Biochemist: The target is cytochrome B561 from Pseudomonadota: MLNSTAQIETSNPSRLIRRLCKHWSHKFEVSFDDQQGRIAFGEAQCLLTAGTGSLTAQVQTEDEAQLTRMETVVADHLQRMSADETFNFVWQR

The starting nanobody, numbered sequentially like the target, is: EVQLVESGGRLVRTGGSLRLSCAASGYTDDFGSFGWFRQAPGKEREVVAAIEGIIESTWYADSVKGRFTISRDNAKNTVYLQMNSLKPEDTAVYYCARVRMRFDGGIVLTPGAYWGQGTQVTVSS

Predicted structure:
Amino acid sequence: MLNSTAQIETSNPSRLIRRLCKHWSHKFEVSFDDQQGRIAFGEAQCLLTAGTGSLTAQVQTEDEAQLTRMETVVADHLQRMSADETFNFVWQR
Amino acid sequence: EVQLVESGGRLVRTGGSLRLSCAASGYTDDFGSFGWFRQAPGKEREVVAAIEGIIESTWYADSVKGRFTISRDNAKNTVYLQMNSLKPEDTAVYYCARVRMRFDGGIVLTPGAYWGQGTQVTVSS
């Protein structure tokens, strides 16, 4: 498994978790509360963790091409879940 | 709402090959996953293959692994099941459906999905 992690600053990390997980819940299996979210993409997954003023997104995939794909998809969707904030994703592998 | 129609089933000899098609209508920009299921007479419907909507990873039941290949063509909104080295035990009605993959590795229908009429595959001795 390959991993990539990004942390973004946000005033409401729990709302981002809730909105993304609800958005994807009819297409993917999700599990979430105010502190964590998990989304299954077959053998791959995304884990979201709320911090103080921050959200950490971790993606796990089988190979590098899948990892790059998931980084892009997750970042794009998180950005769409906030009307007022612009996020800067710096993915660390 | 996605409508799915299966086709391509027919009678073939043991060792033969078939390709089944699952045509989706109304499907655009959907990251949905798809699965192929089958139901033999007197048996429960079982999942045989699935393909994930974003990264397109594949899953196969042990009974078909190495013989069946699931694929998709997004331009045609179609999912395929290539079935090789067919055996009489593969005789069944084959269905496609929208699915999601659970954390435990299980594959279930998405909410709101329904079964189509299916397509009959018969493998003779």
């Amino acid at each position: 498994m390959l991993n990539s992690t990004a942390q973004i600053e946000t005033s409401n990390p729990s709302r981002l978790i809730r909105r993304l997980c609800k958005h994807w819940s009819h297409k993917f299996e999700v599990s979430f509360d105010d502190q964590q979210g998990r989304i299954a993409f077959g053998e791959a997954q995304c884990l979201l963790t709320a911090g103080t003023g921050s959200l950490t997104a971790q993606v796990q995939t089988e190979d590098e091409a899948q990892l790059t794909r998931m980084e892009t998809v997750v970042a794009d969707h998180l950005q769409r879940m906030s009307a007022d904030e612009t996020f800067n994703f710096v993915w660390q592998r | 709402e996605v409508q799915l129609v299966e086709s391509g089933g027919r009678l073939v000899r043991t060792g033969g090959s078939l390709r089944l098609s699952c045509a989706a209508s109304g499907y655009t920009d959907d990251f949905g996953s798809f699965g192929w299921f089958r139901q033999a007479p007197g048996k429960e419907r079982e999942v045989v293959a699935a393909i994930e909507g974003i990264i397109e990873s594949t899953w196969y039941a042990d009974s078909v692994k190495g013989r069946f290949t699931i694929s998709r063509d997004n331009a045609k909104n179609t999912v395929y099941l290539q079935m090789n080295s067919l055996k009489p035990e593969d005789t069944a009605v084959y269905y496609c459906a929208r699915v999601r993959m659970r954390f435990d590795g299980g594959i279930v229908l998405t909410p709101g999905a329904y079964w189509g009429q299916g397509t009959q595959v018969t493998v003779s001795s």

Structural biologist: Every structure and binding outcome here is a prediction from a modelled interface, not a measurement.

Biochemist: Is the Thr110Pro variant predicted to bind more strongly than the starting design?

Structural biologist: No, far more weakly. Thr110 in CDR3 only grazes the target's His26, yet with proline the binder has no reliable placement. So faint a contact hardly explains that; proline may distort the loop's backbone.

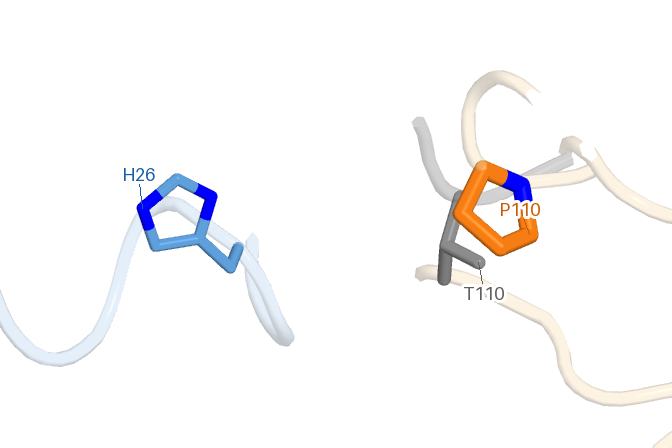
Thr110Pro beside target His26, with the old side chain gray, the new one orange and the target blue. Here and below, any dashes link polar atoms that lie close in one sampled model; a bond that most other predictions lack is treated as absent in the text.

Biochemist: Assume Glu52Gly, Ile55Leu and Ser57Gly are introduced. Is binding predicted to drop?

Structural biologist: Yes, sharply. In CDR2, Glu52 rests on the target's Phe41 and Ile55 on its Gln66 and Met70, while Ser57 makes little contact. The variant has no convincing bound arrangement. The glycines might loosen the loop, but no edit is isolated.

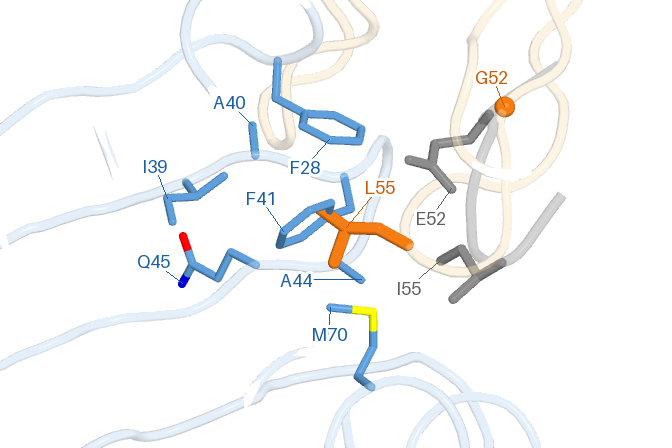
Ile55Leu and Glu52Gly laid onto the earlier design's pose, near target Phe28, Phe41, Ala44 and Met70.

Biochemist: Is Phe31Tyr with Ile55Gln a predicted improvement on the running best?

Structural biologist: No, a large step backward. Phe31 in CDR1 lies against the target's Phe28 and His77, and Ile55 against its Gln66 and Met70. The variant cannot be placed with confidence, perhaps because both edits add polar groups that are costly to bury.

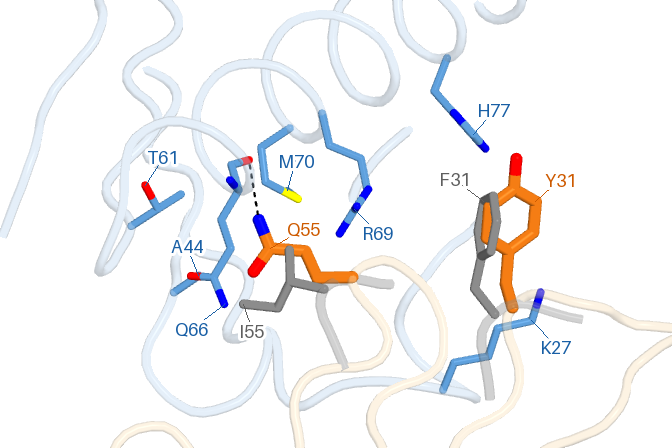
Ile55Gln and Phe31Tyr with target Lys27, Gln66, Met70 and His77.

Biochemist: Suppose Gly32Pro, Glu52Ile and Ile54Val are present. Is this a poorer binder?

Structural biologist: No, it is predicted to be about as good. Binder position 32 makes no lasting contact either way. Ile52 keeps the target's Phe41 and adds Gly42. Val54 holds the target's Phe28, Phe41 and Val73, losing Met70 but hydrogen-bonding through its backbone to Arg69. Gains and losses may cancel, and the starting design stays.

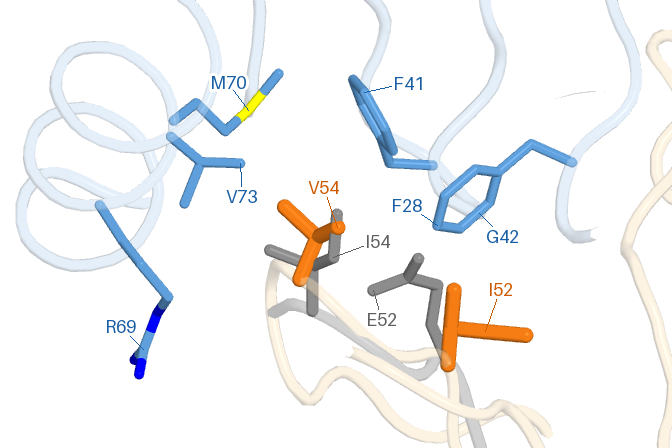
Ile54Val and Glu52Ile among target Phe28, Phe41, Gly42, Arg69 and Val73.

Biochemist: Does combining Phe31Leu, Glu52Asn and Met101Phe give a stronger binder?

Structural biologist: No, the prediction is equivalent. Leu31 only skims the target's Phe28 and His77, where Phe31 sits snugly. Asn52 trades packing against target Phe41 for a hydrogen bond to its backbone, and Phe101 in CDR3 meets target Gly42 as methionine does. These edits are not kept.

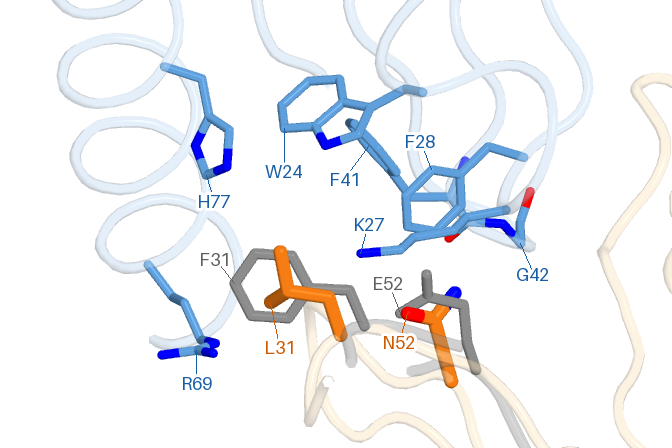
Phe31Leu and Glu52Asn with target Trp24, Phe28, Phe41 and His77.

Biochemist: With Ile55Val alone, is binding predicted to drop?

Structural biologist: No, it stays level. Valine keeps the target's Gln66 and Met70 and also touches Ala44. A smaller branched hydrophobic side chain seems sufficient here, but does not displace the running best.

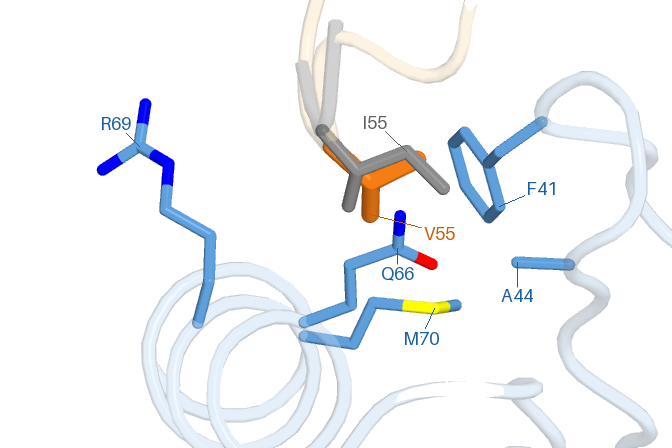
Ile55Val beside target Ala44, Gln66 and Met70.

Biochemist: Are Phe31Leu and Glu52Asn, just as a pair, expected to improve on the running best?

Structural biologist: No, they are a step backward. The original packing against the target's Phe28, His77 and Phe41 gives way to an uncertain placement. The same pair holds level when Met101Phe is included, which suggests that an aromatic ring at binder position 101 compensates.

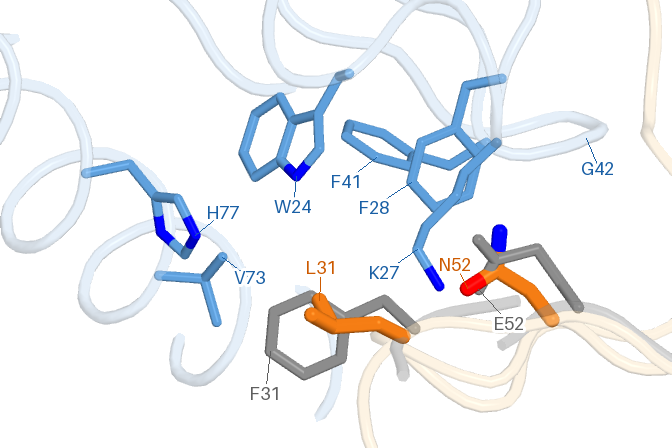
Phe31Leu and Glu52Asn near target Phe28, Phe41, Val73 and His77.

Biochemist: Suppose Asp29Asn, Gly32Asp and Met101Tyr are present. Does the binder become poorer?

Structural biologist: No, it is predicted to be better, and becomes the running best. Asn29 gives up a faint contact with target Lys27, but Asp32 forms a salt bridge to that lysine, where glycine offers nothing steady. Tyr101 retains the contact with target Gly42. The charge pair, the ring or both could be responsible.

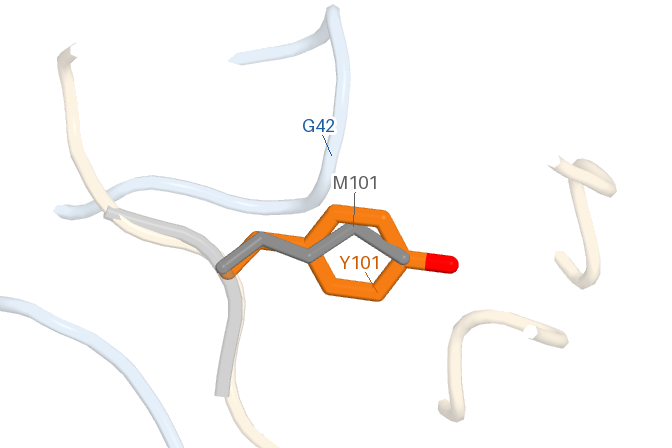
Met101Tyr against target Gly42.

Biochemist: On that design, do Asn29Asp and Glu52Asn make a stronger binder?

Structural biologist: Yes, stronger in the prediction, and both carry forward. Unlike Asn29, the restored aspartate lies against target Lys27 and forms a salt bridge. Asn52 replaces packing on target Phe41 with a hydrogen bond to its backbone. Ile55 also gains the target's Phe41, Glu43 and Ala44, though Ile54 loses its Val73. The edits' separate shares are unclear.

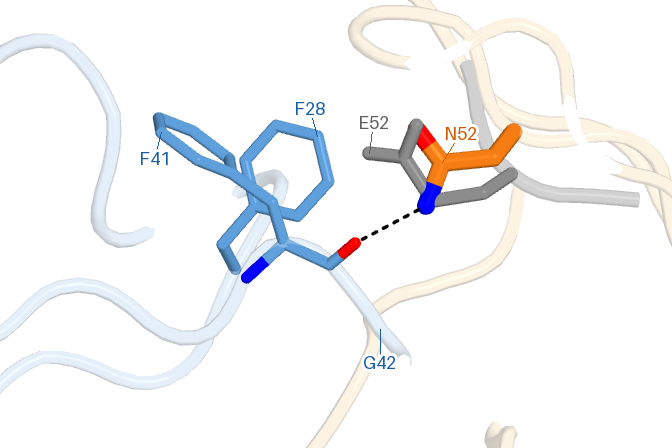
Glu52Asn beside target Phe28, Phe41 and Gly42.

Biochemist: Assume Asp29Asn, Phe31Trp and Arg102Lys are introduced. Is binding predicted to fall?

Structural biologist: Yes, it falls. Asn29 loses the packing and salt bridge with target Lys27. Trp31 touches the target's Val73 and His77, as Phe31 now does, and Lys102 meets target Glu29 more fully than arginine. The lost charge is a plausible cause, though not an isolated one.

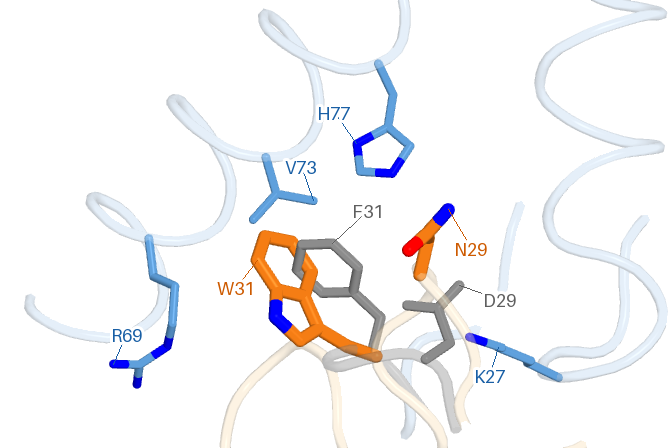
Phe31Trp and Asp29Asn with target Lys27, Arg69, Val73 and His77.

Biochemist: Is the variant with Asp29Glu, Glu56Asp and Tyr101Arg a predicted improvement?

Structural biologist: No, a major setback. In the running best, Tyr101 touches the target's Phe28 and Gly42 and pairs backbone to backbone with its Lys27 and Glu29. Of these, Arg101 keeps only Gly42, while adding a salt bridge to target Glu43. The binder's Glu29 and Asp56 still bridge to target Lys27 and Arg69, respectively, so charge pairs apparently cannot make up for the lost fit.

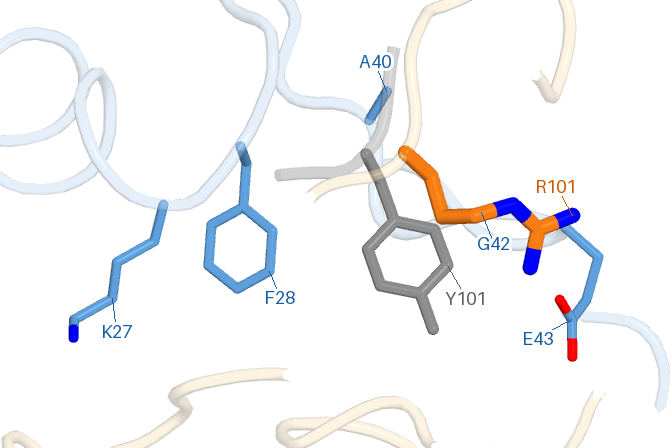
Tyr101Arg among target Lys27, Phe28, Gly42 and Glu43.

Biochemist: Would Arg100Asp, Phe103His and Thr110Val make a poorer binder?

Structural biologist: Yes, a far poorer one is predicted, with no dependable bound position. Arg100 hydrogen-bonds to the backbone of target Ser25 and lies along His26 to Glu29. Phe103 covers the target's Glu29 to Ser31, Arg38 and Ala40, while Thr110 just brushes its His26. Reversing a charge and shrinking a hydrophobic ring together probably undermines CDR3's hold.

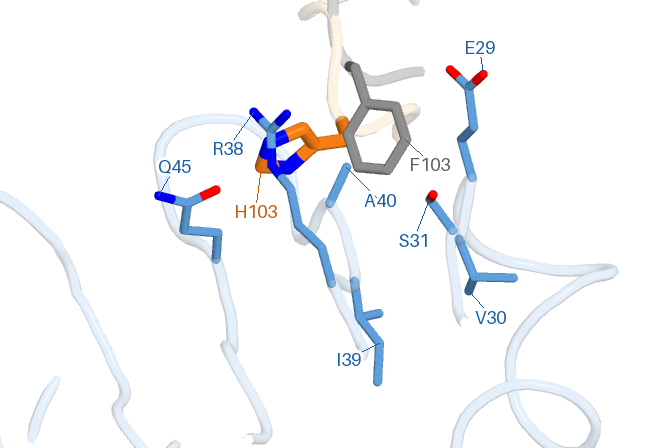
Phe103His laid onto the earlier design's pose, near target Glu29, Ser31, Arg38 and Ala40.

Biochemist: Is Tyr101His alone stronger than the running best?

Structural biologist: No, its predicted binding is much weaker. Histidine keeps target Gly42 and the backbone pairing with target Glu29, but loses Phe28 and the pairing with Lys27. The binder's Asp29, Ile54 and Arg100 also shed contacts, so the larger tyrosine may help seat the surrounding loops.

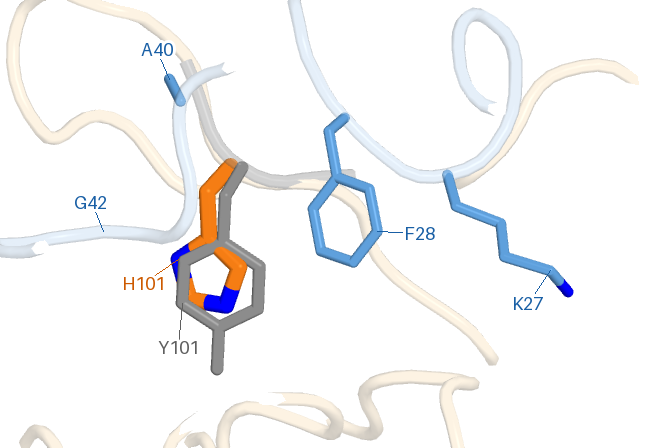
Tyr101His with target Lys27, Phe28, Ala40 and Gly42.

Biochemist: Assume Ser33Asn is introduced. Is binding predicted to drop?

Structural biologist: No, it is predicted to rise, making this the running best. Ser33 in CDR1 scarcely reaches target Phe28. Asparagine settles against that ring and hydrogen-bonds to the backbone of target Lys27. Its longer polar side chain seems to outweigh the packing that binder Asp29 loses with that lysine.

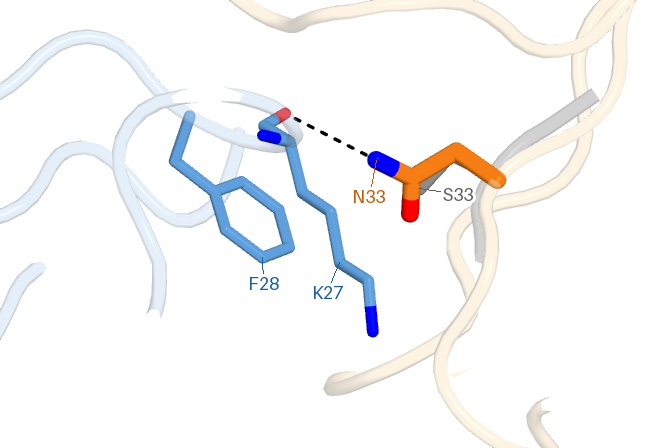
Ser33Asn beside target Lys27 and Phe28.

Biochemist: Is Phe103Arg expected to improve on that?

Structural biologist: No, it is a step backward. Arg103 keeps the backbone hydrogen bond to target Glu29 but loses Val30, Ser31 and Ala40. It also brings a positive charge close to target Arg38, so repulsion probably compounds the poorer coverage of these strands.

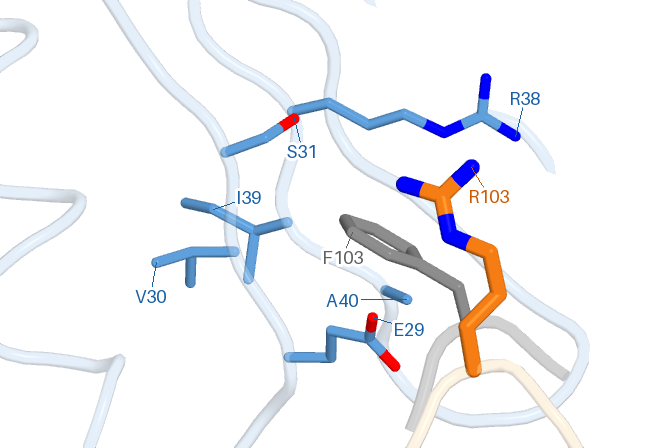
Phe103Arg over target Glu29, Val30, Ser31, Arg38 and Ala40.

Biochemist: Suppose Asn33Leu and Phe103Trp are present. Is the binder poorer?

Structural biologist: Yes, much poorer in the prediction. Leu33 touches the target's Lys27 and Phe28, but its side chain cannot make asparagine's hydrogen bond. Binder Asp29 loses its salt bridge, and Phe31 loses target Val73 and His77. Trp103 keeps the old contacts and adds target Ile39. That points toward a disturbed CDR1, without clearing the tryptophan.

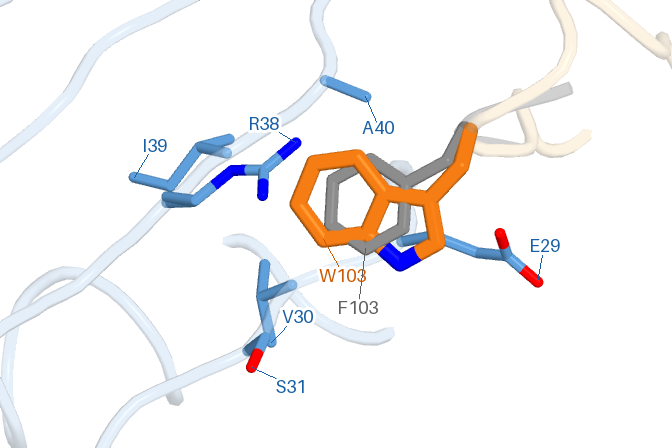
Phe103Trp over target Glu29, Ser31, Arg38, Ile39 and Ala40.

Biochemist: Do Asp30Gly, Gly53Ser and Glu56Asp give a stronger binder?

Structural biologist: No, a weaker one is predicted. Binder position 30 has no persistent contact before or after, and position 53 keeps its backbone hydrogen bond to target Arg69. Asp56 still touches that arginine but loses the salt bridge. Shorter reach may matter, although Asp56 makes the bridge in an earlier variant, and the glycine edits could alter the loops.

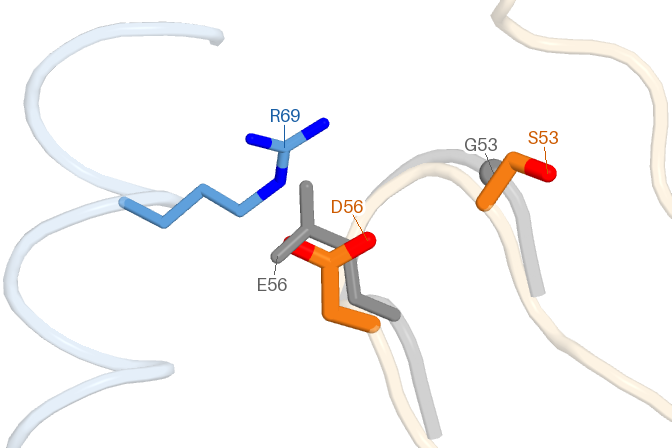
Glu56Asp and Gly53Ser beside target Arg69.

Biochemist: With Tyr101Ile, is binding predicted to drop?

Structural biologist: Yes, it drops. Isoleucine preserves the backbone pairing with the target's Lys27 and Glu29 and the contact with Phe28, but misses Gly42. Tyrosine's long ring seems better able to span both sides of this site.

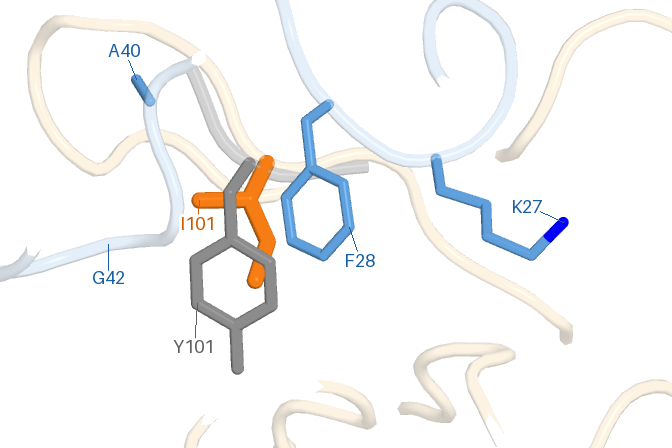
Tyr101Ile with target Lys27, Phe28, Ala40 and Gly42.

Biochemist: Is Asn33Gln a predicted improvement on the running best?

Structural biologist: No, a large step backward. Glutamine keeps target Phe28 and the hydrogen bond to Lys27's backbone, and even adds one to Gly42's, so its own contacts do not explain the result. Its extra length may displace the neighbors: binder Phe31 shifts away from target Val73, Ile54 loses target Trp24 and Ile55 loses target Glu43.

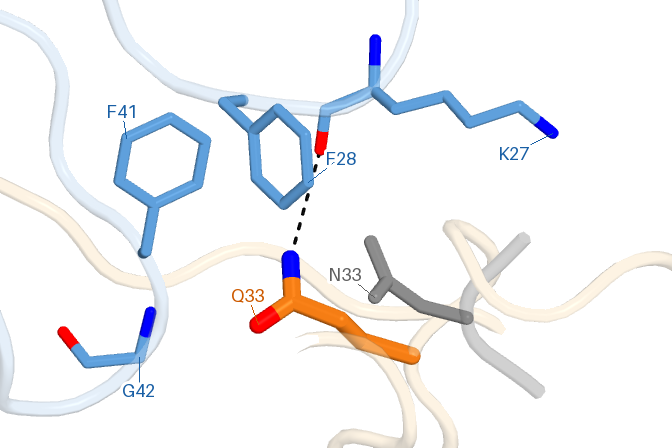
Asn33Gln among target Lys27, Phe28, Phe41 and Gly42.

Biochemist: Which design is best overall?

Structural biologist: The one carrying Gly32Asp, Ser33Asn, Glu52Asn and Met101Tyr. It is predicted to bind far better than the start, with a confidently modelled interface. Its sequence is: EVQLVESGGRLVRTGGSLRLSCAASGYTDDFDNFGWFRQAPGKEREVVAAINGIIESTWYADSVKGRFTISRDNAKNTVYLQMNSLKPEDTAVYYCARVRYRFDGGIVLTPGAYWGQGTQVTVSS

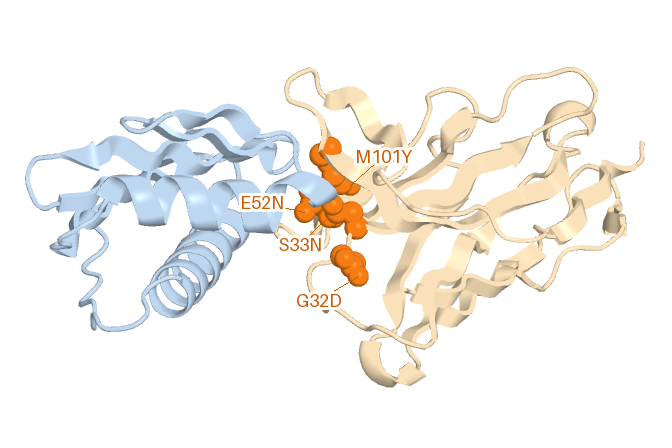
The whole final complex, with the target pale blue, the binder pale orange and the side chains that differ from the start as orange spheres.

Biochemist: What does this target want from a binder?

Structural biologist: The predictions favor a close fit around the target's Lys27, Phe28 and Phe41. In CDR1, that means aspartates at 29 and 32 to pair with the lysine, and asparagine at 33 to reach its backbone. Phe31 rests on the target's Val73 and His77.

In CDR2, they favor Asn52 bonding to the backbone of target Phe41, branched hydrophobic side chains at 54 and 55 against the target's aromatic patch and Met70, and Glu56 facing target Arg69. Valine is tolerated at 55.

In CDR3, they favor Arg100 along the target's Ser25 to Glu29, Tyr101 spanning its Phe28 and Gly42 with the backbone pairing intact, and Phe103 lying across its strands.

They disfavor proline at binder position 110, arginine at 103, histidine or isoleucine at 101, and glutamine at 33. Added glycines in CDR2 and more polar residues at 31 and 55 also fare badly, though only combinations show this. An extra hydrogen bond or salt bridge is no assurance of better predicted binding when the surrounding packing suffers.